Client: My target is an archaeal molybdopterin synthase sulfur carrier subunit, and I have a 93-residue minibinder for it.

Target: MVKVKLFANFREIVGSKEIEVNVKSVKELLDLLVKDHPKLKDHFSGDKIKEYVHIMINGKIVDDLNVGLKQNDVVAIFPPVSGG

Starting binder: GPLEKELNVDFSKAKSLAEEALLSFVLAQLLSDADPVKVEVKGNTVRYHMDNGEIYIAKFKSAKAALEIVRALKEFGKDFFKYQKNFTIEVEQ

Predicted starting complex, target first:
């Protein structure tokens, strides 16, 4: 299982500060999140993220959505600041 | 005993001092699997006191950079902290 921590507006859309999911890449994770919470598609999908979206895996920022995820990885998804 | 750990924060994606501060705040919560109860700013150092008893330490390039955590938490973090426990911010000389 991968633990996913959500911040700011993403936490509000999902309705939880964290979830656990069984996914093998960031792409799969983002597709799953959008499937379960369609409002997230305004911000990201498994194919691309808006420039203001940050993803960390175990504390390291990543830009490549094809990065693999393994059991017990911790992923954070957050914007840097709220825009108006 | 105190469980203190220095953060190794990647600021390469930050576009401002406020974003640097927020990255360190997120990293503390990611690594601790806990929520902050106190954020302590002293000199160029920020200490995140977590509700599990751990303390995470972020060092910034200047005292001005470290103080941006106070501004970021106050001005831009309202939606960021929905679902957070209440916490305090302390600034020391």
């Amino acid at each position: 299982m991968v633990k996913v921590k959500l911040f700011a507006n993403f936490r509000e859309i999902v309705g939880s500060k964290e979830i656990e999911v069984n996914v093998k890449s960031v792409k799969e994770l983002l597709d799953l999140l959008v499937k379960d919470h369609p409002k997230l598609k305004d911000h990201f999908s498994g194919d691309k993220i808006k420039e203001y979206v940050h993803i960390m895996i175990n504390g390291k920022i990543v830009d490549d959505l094809n990065v693999g995820l393994k059991q017990n990885d911790v992923v954070a998804i957050f914007p840097p600041v709220s825009g108006g | 005993g105190p469980l203190e750990k220095e953060l190794n924060v990647d600021f390469s994606k930050a576009k401002s001092l406020a974003e640097e501060a927020l990255l360190s705040f997120v990293l503390a919560q990611l690594l601790s699997d806990a929520d902050p109860v106190k954020v302590e700013v002293k000199g160029n150092t920020v200490r995140y006191h977590m509700d599990n008893g751990e303390i995470y330490i972020a060092k910034f390039k200047s005292a001005k950079a470290a103080l941006e955590i106070v501004r970021a938490l106050k001005e831009f973090g309202k939606d960021f902290f929905k679902y957070q426990k209440n916490f305090t911010i302390e600034v020391e000389q």

What is the site like?

Consultant: The target offers a largely hydrophobic sheet face, including F7, M56, V74, A76 and F78, beside a tail running through P80, V81 and S82. Its charged K3, K5, R11, E12, K17 and D63 lie around the edges. The binder's first helix lies across the sheet, with its second helix alongside. Every structure and outcome here is a computed prediction, and no affinity is measured.

Client: What does L23Y+L30I do to the binder?

Consultant: It is expected to enhance affinity, so this variant becomes the parent for further substitutions. Both sit in the first helix. Y23 keeps leucine's contacts with target I61 and F78 and adds H54 and M56. I30 keeps target V74 and A76 and also reaches M56. Fuller coverage of the sheet probably helps, though neither substitution can take sole credit.

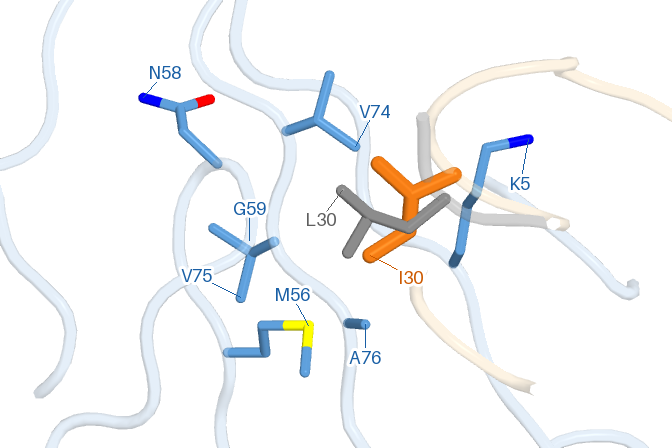
L30I is shown by target M56, V74 and A76, with the old side chain gray, the new one orange and target residues blue. In every panel, a dashed line is a polar contact in that particular model; a bond that most other predictions lack is treated as absent in the text.

Client: What about Y23I+D33Y?

Consultant: Affinity is expected to drop. The smaller I23 only grazes target M56 and F78, where tyrosine packed broadly. In the loop after the helix, Y33 trades aspartate's salt bridges to target K3 and K5 for packing on V74. Either loss could matter.

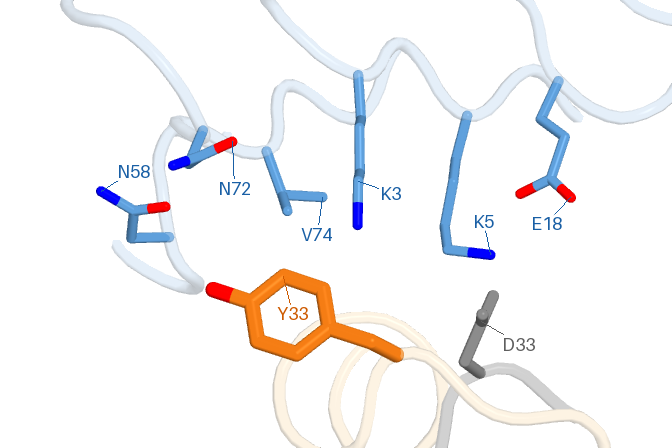
D33Y is shown near target K3, K5 and V74.

Client: And K13R+Q29K+I30V?

Consultant: No real change in affinity is expected, and the parent stays. Loop residue R13 preserves lysine's packing on target I61 and salt bridge to D63. Helix residue K29 packs more firmly on target F7 but brings positive charge near R11, while V30 retains only target V74. Gains and losses may cancel.

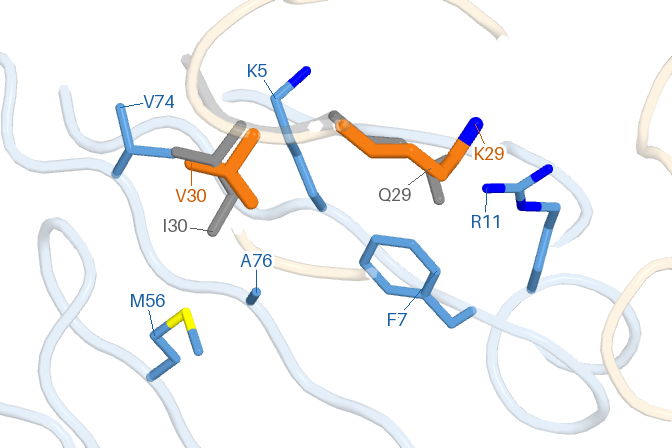
I30V and Q29K are shown with target F7, R11, M56 and V74.

Client: How does I30Q+K85R fare?

Consultant: Expected affinity is about level, so it isn't kept. Q30 still packs on target M56 and V74, and its amide hydrogen-bonds to the backbone of M56, G59 and V74, which may compensate for burying a polar group. Neither lysine nor arginine at binder loop position 85 makes steady contact.

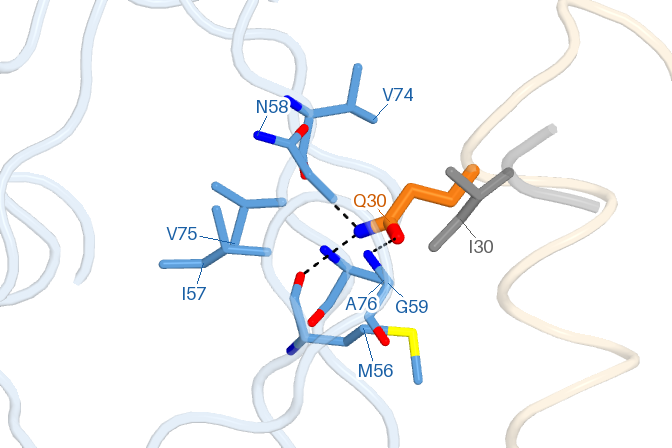
I30Q is shown among target M56, G59 and V74.

Client: What happens with E19Q+Y23M+I30L?

Consultant: This set is expected to reduce affinity. In the first helix, Q19 keeps the hydrogen bond to target H54 and adds packing on P80 and V81, and L30 keeps isoleucine's partners and adds target G59. M23, however, holds only target F78, making the missing tyrosine ring the likeliest cause.

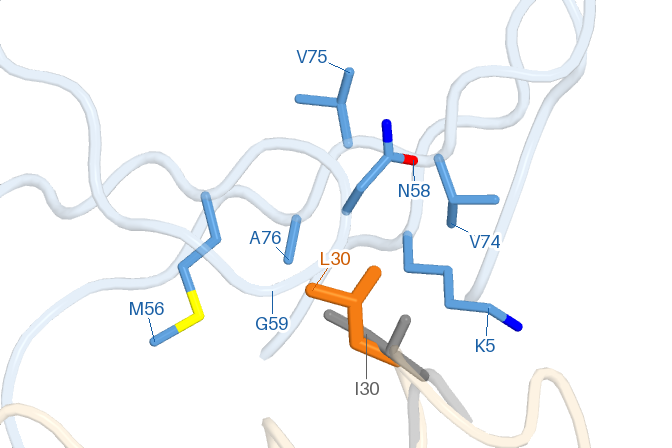
I30L is shown beside target M56, G59, V74 and A76.

Client: What of F76T+Y83N, in the second helix?

Consultant: Affinity is expected to hold steady, and the parent stands. T76 gives up packing on target V81 and S82. N83 keeps its packing and backbone hydrogen bond with target R11 but loses A8 and E12. Both rings seem dispensable here, perhaps helped by binder K82 now packing on target E12.

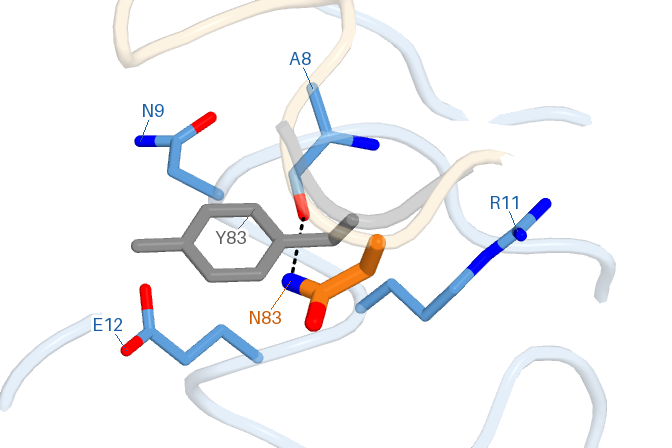
Y83N is shown with target A8, R11 and E12.

Client: And E19R+K85Y?

Consultant: The pair is expected to lower affinity. R19 loses glutamate's hydrogen bond to target H54, and the previously free position 85 only brushes target F7 and R11. Binder F80 also comes away from target F7 and F78, so the cost may extend beyond the substituted sites.

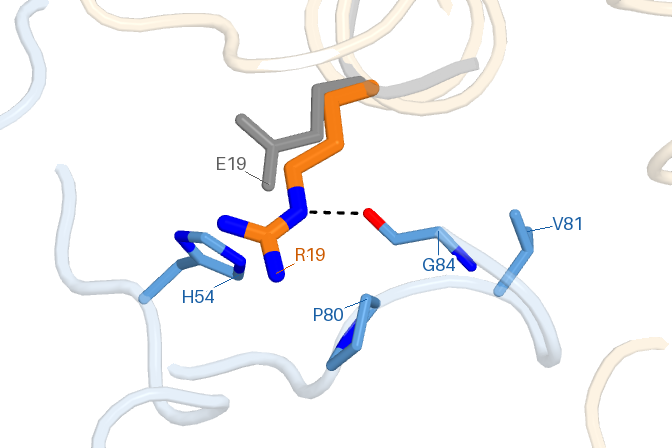
E19R is shown near target H54 and P80.

Client: What does V26F+L27F give?

Consultant: A reduction in affinity is expected. In the first helix, F26 meets the same target F7 and F78 as valine, and F27 presses on target G59, which leucine hardly reached. Meanwhile binder I30 slips from target M56 and V74 toward F7, and binder F80 loses F7. The added bulk may unseat the helix.

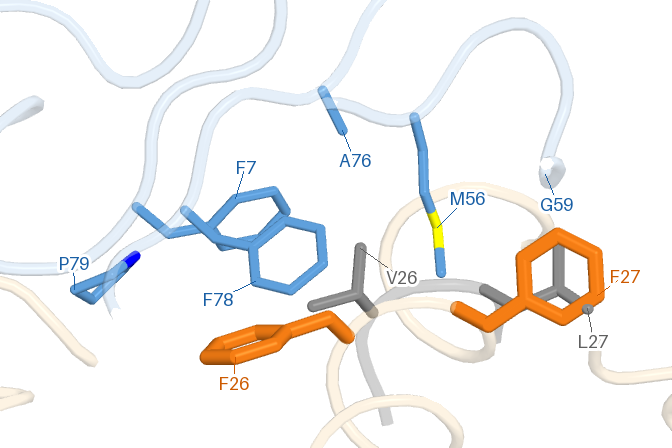
V26F and L27F are shown with target F7, G59 and F78.

Client: How about Q29S+I55V+A58L?

Consultant: It is expected to enhance affinity greatly and becomes the parent. Glutamine only skimmed target K5 and F7, whereas S29 packs on F7 and makes a backbone hydrogen bond with K5. Binder F25 now reaches target F7, and binder D35 switches its salt bridge from target K17 to R11. A small residue may let the helix settle closer. The fourth-strand positions 55 and 58 make no steady contact before or after, but could contribute through the fold.

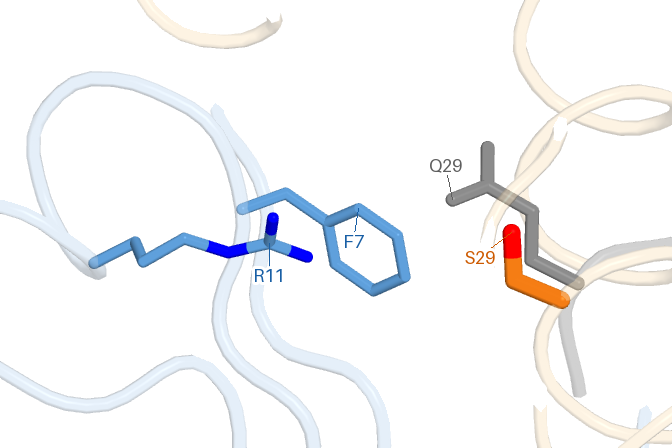
Q29S is shown by target F7 and R11.

Client: What about F25I+D33Q+D35E?

Consultant: Affinity is expected to fall. I25 loses the ring's packing on target F7, and neutral Q33 replaces salt bridges to target K3 and K5 with a hydrogen bond to K3. Loop residue E35 keeps the bridge to target R11 and packs on K17, so the other two look more costly.

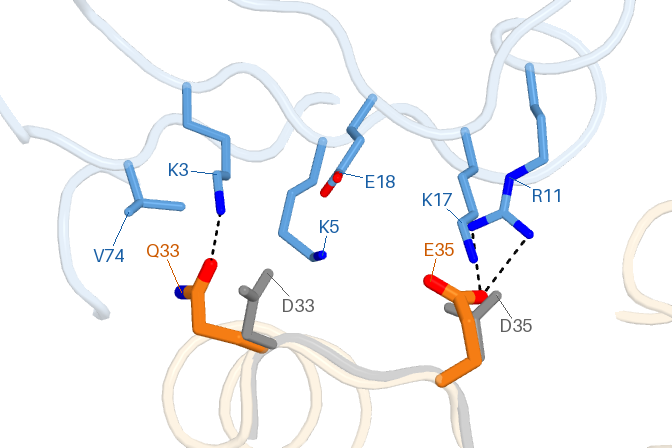
D33Q and D35E are shown with target K3, K5, R11 and K17.

Client: And V26F+Y83T+Q84D?

Consultant: Affinity is expected to fall sharply. The variant has no reliably placed complex, so its contacts can't explain the result. In the parent, V26 packs on target F7, M56 and F78, Y83 on target A8, N9 and E12, and loop residue Q84 hydrogen-bonds to target R11. Crowding at 26 would fit the earlier V26F variant, but remains a guess.

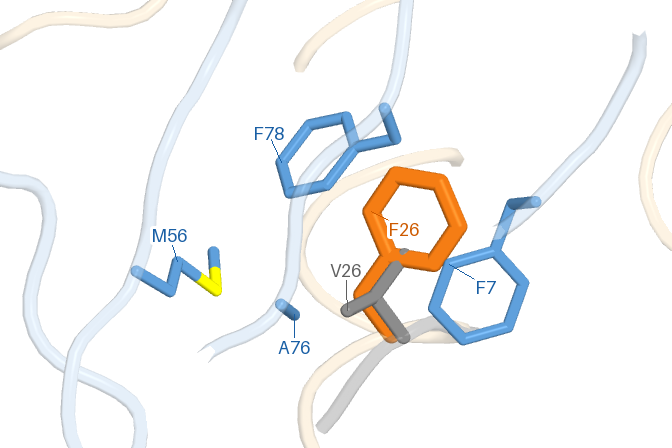
V26F is shown with target F7, M56 and F78.

Client: What does T45E+D51E+F76G do?

Consultant: This one is expected to enhance affinity and takes over as parent. In a loop, E51 forms a salt bridge to target K17 that the shorter aspartate lacked. G76 exchanges packing on target S82 for a backbone-to-backbone hydrogen bond, and binder F80 gains target V81 while losing F78. Removing the ring plausibly lets the tail approach. Third-strand position 45 stays out of steady contact, and the individual contributions are unresolved.

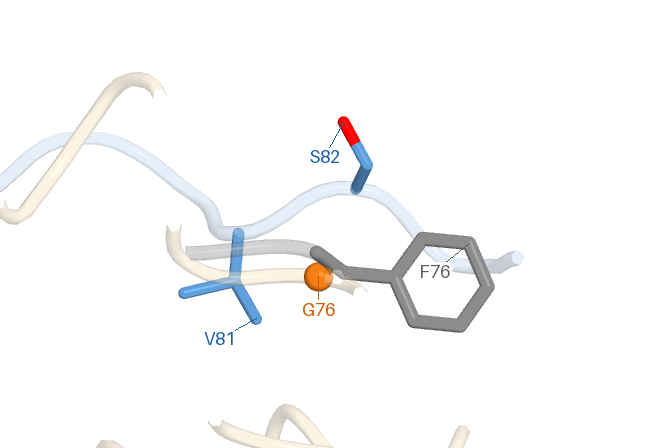
F76G is shown beside target V81 and S82.

Client: How does V9F+D35E+E40R compare?

Consultant: It is expected to reduce affinity. Loop residue F9 newly packs on target M56 and G59, but binder Y23 loses M56, suggesting competition for that surface. D35 in this parent bridges to both target R11 and K17, while E35 bridges only to R11. Binder D33 also loses its bridge to target K5. Second-strand position 40 stays clear of the target.

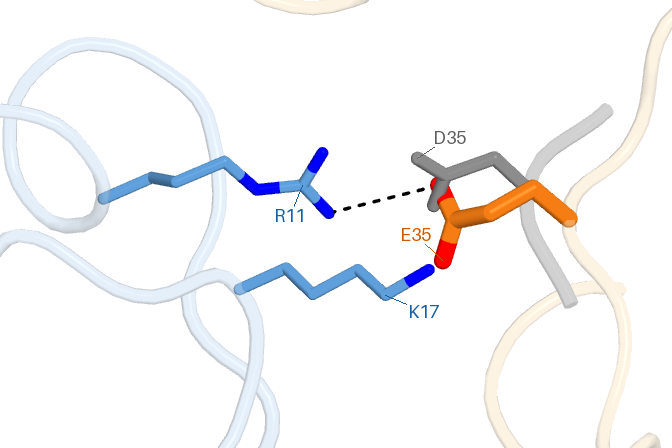
D35E is shown with target R11 and K17.

Client: What about D10W+F25N+Y83F?

Consultant: A large loss of affinity is expected, with no dependable binding arrangement to interpret. The substitutions enlarge a loop residue that just skimmed target K60, remove the ring packed on target F7, and delete a hydroxyl near target A8, N9 and E12. Which matters most is unclear.

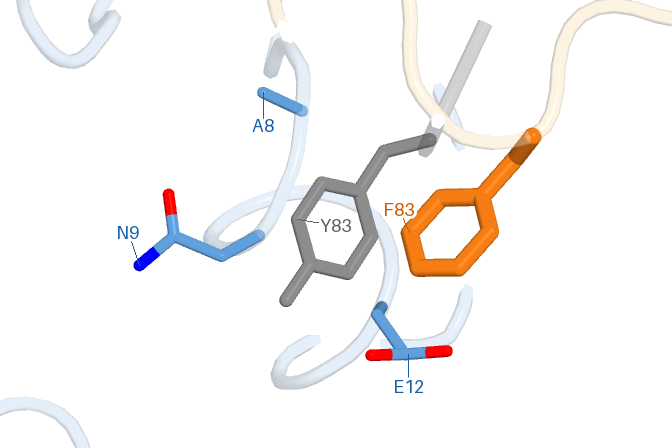
Y83F is shown near target A8, N9 and E12, with the variant overlaid on the parent's pose.

Client: And K13R+D35G+G76M?

Consultant: These are expected to reduce affinity steeply. R13 again keeps lysine's contacts, but G35 forfeits the bridges to target R11 and K17. M76 packs on target V81 in place of the backbone bond to S82. Binder D33 and E51 also lose their bridges to target K5 and K17, respectively, so weakened charge pairing is a likely contributor.

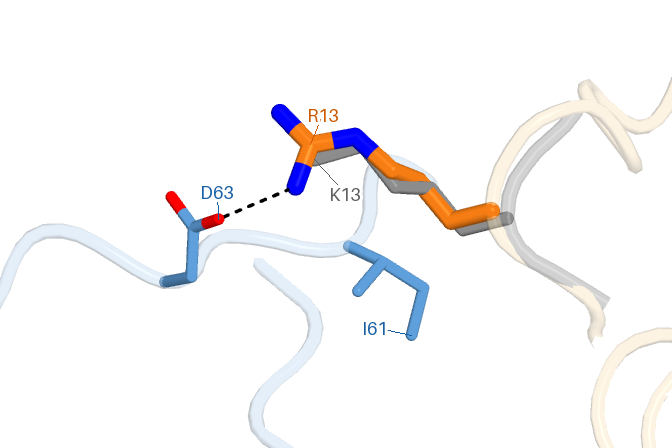
K13R is shown with target I61 and D63.

Client: What does V9F+F60A give?

Consultant: Lower affinity is expected. F9 again reaches target M56, though this time binder Y23 keeps it, so competition can't explain both V9F variants. Binder F80 loses target V81. Loop position 60 has no steady contact either way, and the contacts leave the decline largely unexplained.

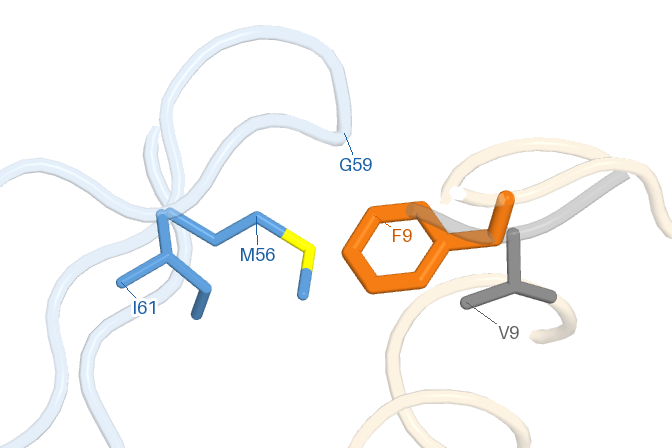
V9F is shown near target M56, G59 and I61.

Client: How about L22F+G77K?

Consultant: The pair is expected to reduce affinity substantially. In the first helix, L22 packed on target F78, P80 and V81, but F22 keeps only V81. In the second, K77 loses glycine's light touch on target V81. Binder G76 loses its bond to target S82, and binder F80 loses V81. Larger side chains probably displace the tail.

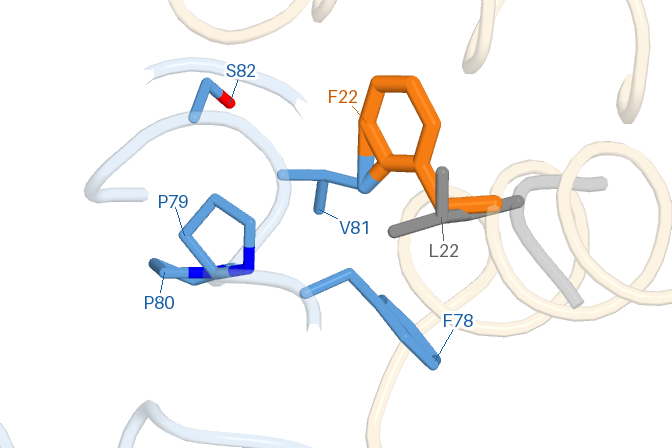
L22F is shown with target F78, P80, V81 and S82.

Client: Which design comes out best overall?

Consultant: The current parent, carrying L23Y+Q29S+L30I+T45E+D51E+I55V+A58L+F76G. It is expected to have much higher affinity than the start, and its interface is confidently predicted.

Final binder: GPLEKELNVDFSKAKSLAEEALYSFVLASILSDADPVKVEVKGNEVRYHMENGEVYILKFKSAKAALEIVRALKEGGKDFFKYQKNFTIEVEQ

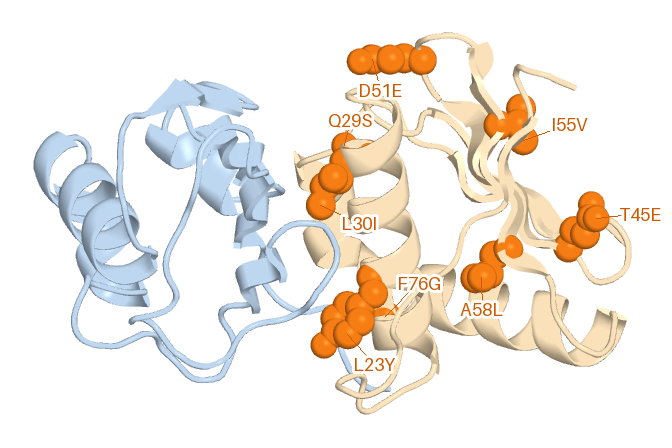
The final complex shows the target in pale blue and the binder in pale orange, with side chains that differ from the start as orange spheres.

Client: So what does this target want from a binder?

Consultant: The predictions favor a closely fitted, mostly hydrophobic first helix: L22 against target F78, P80 and V81, Y23 across target M56, I61 and F78, and F25, compact V26 and small S29 around target F7. Binder I30 covers target M56 and V74, though valine and glutamine appear tolerated.

At the rim, they favor acidic binder residues, with D33 facing target K3 and K5, D35 facing R11 and K17, and E51 facing K17, plus a positive residue at binder 13 for target D63. In the second helix, they favor glycines at 76 and 77 beside the tail, F80 on target F7 and V81, and Y83 near target A8, although asparagine can serve there.

Variants with phenylalanine at binder 9, 22 or 26, without the ring at 23 or 25, or without the charge at 33 or 35 are all predicted to bind more weakly. These changes always came with others, so treat them as patterns to avoid rather than isolated causes.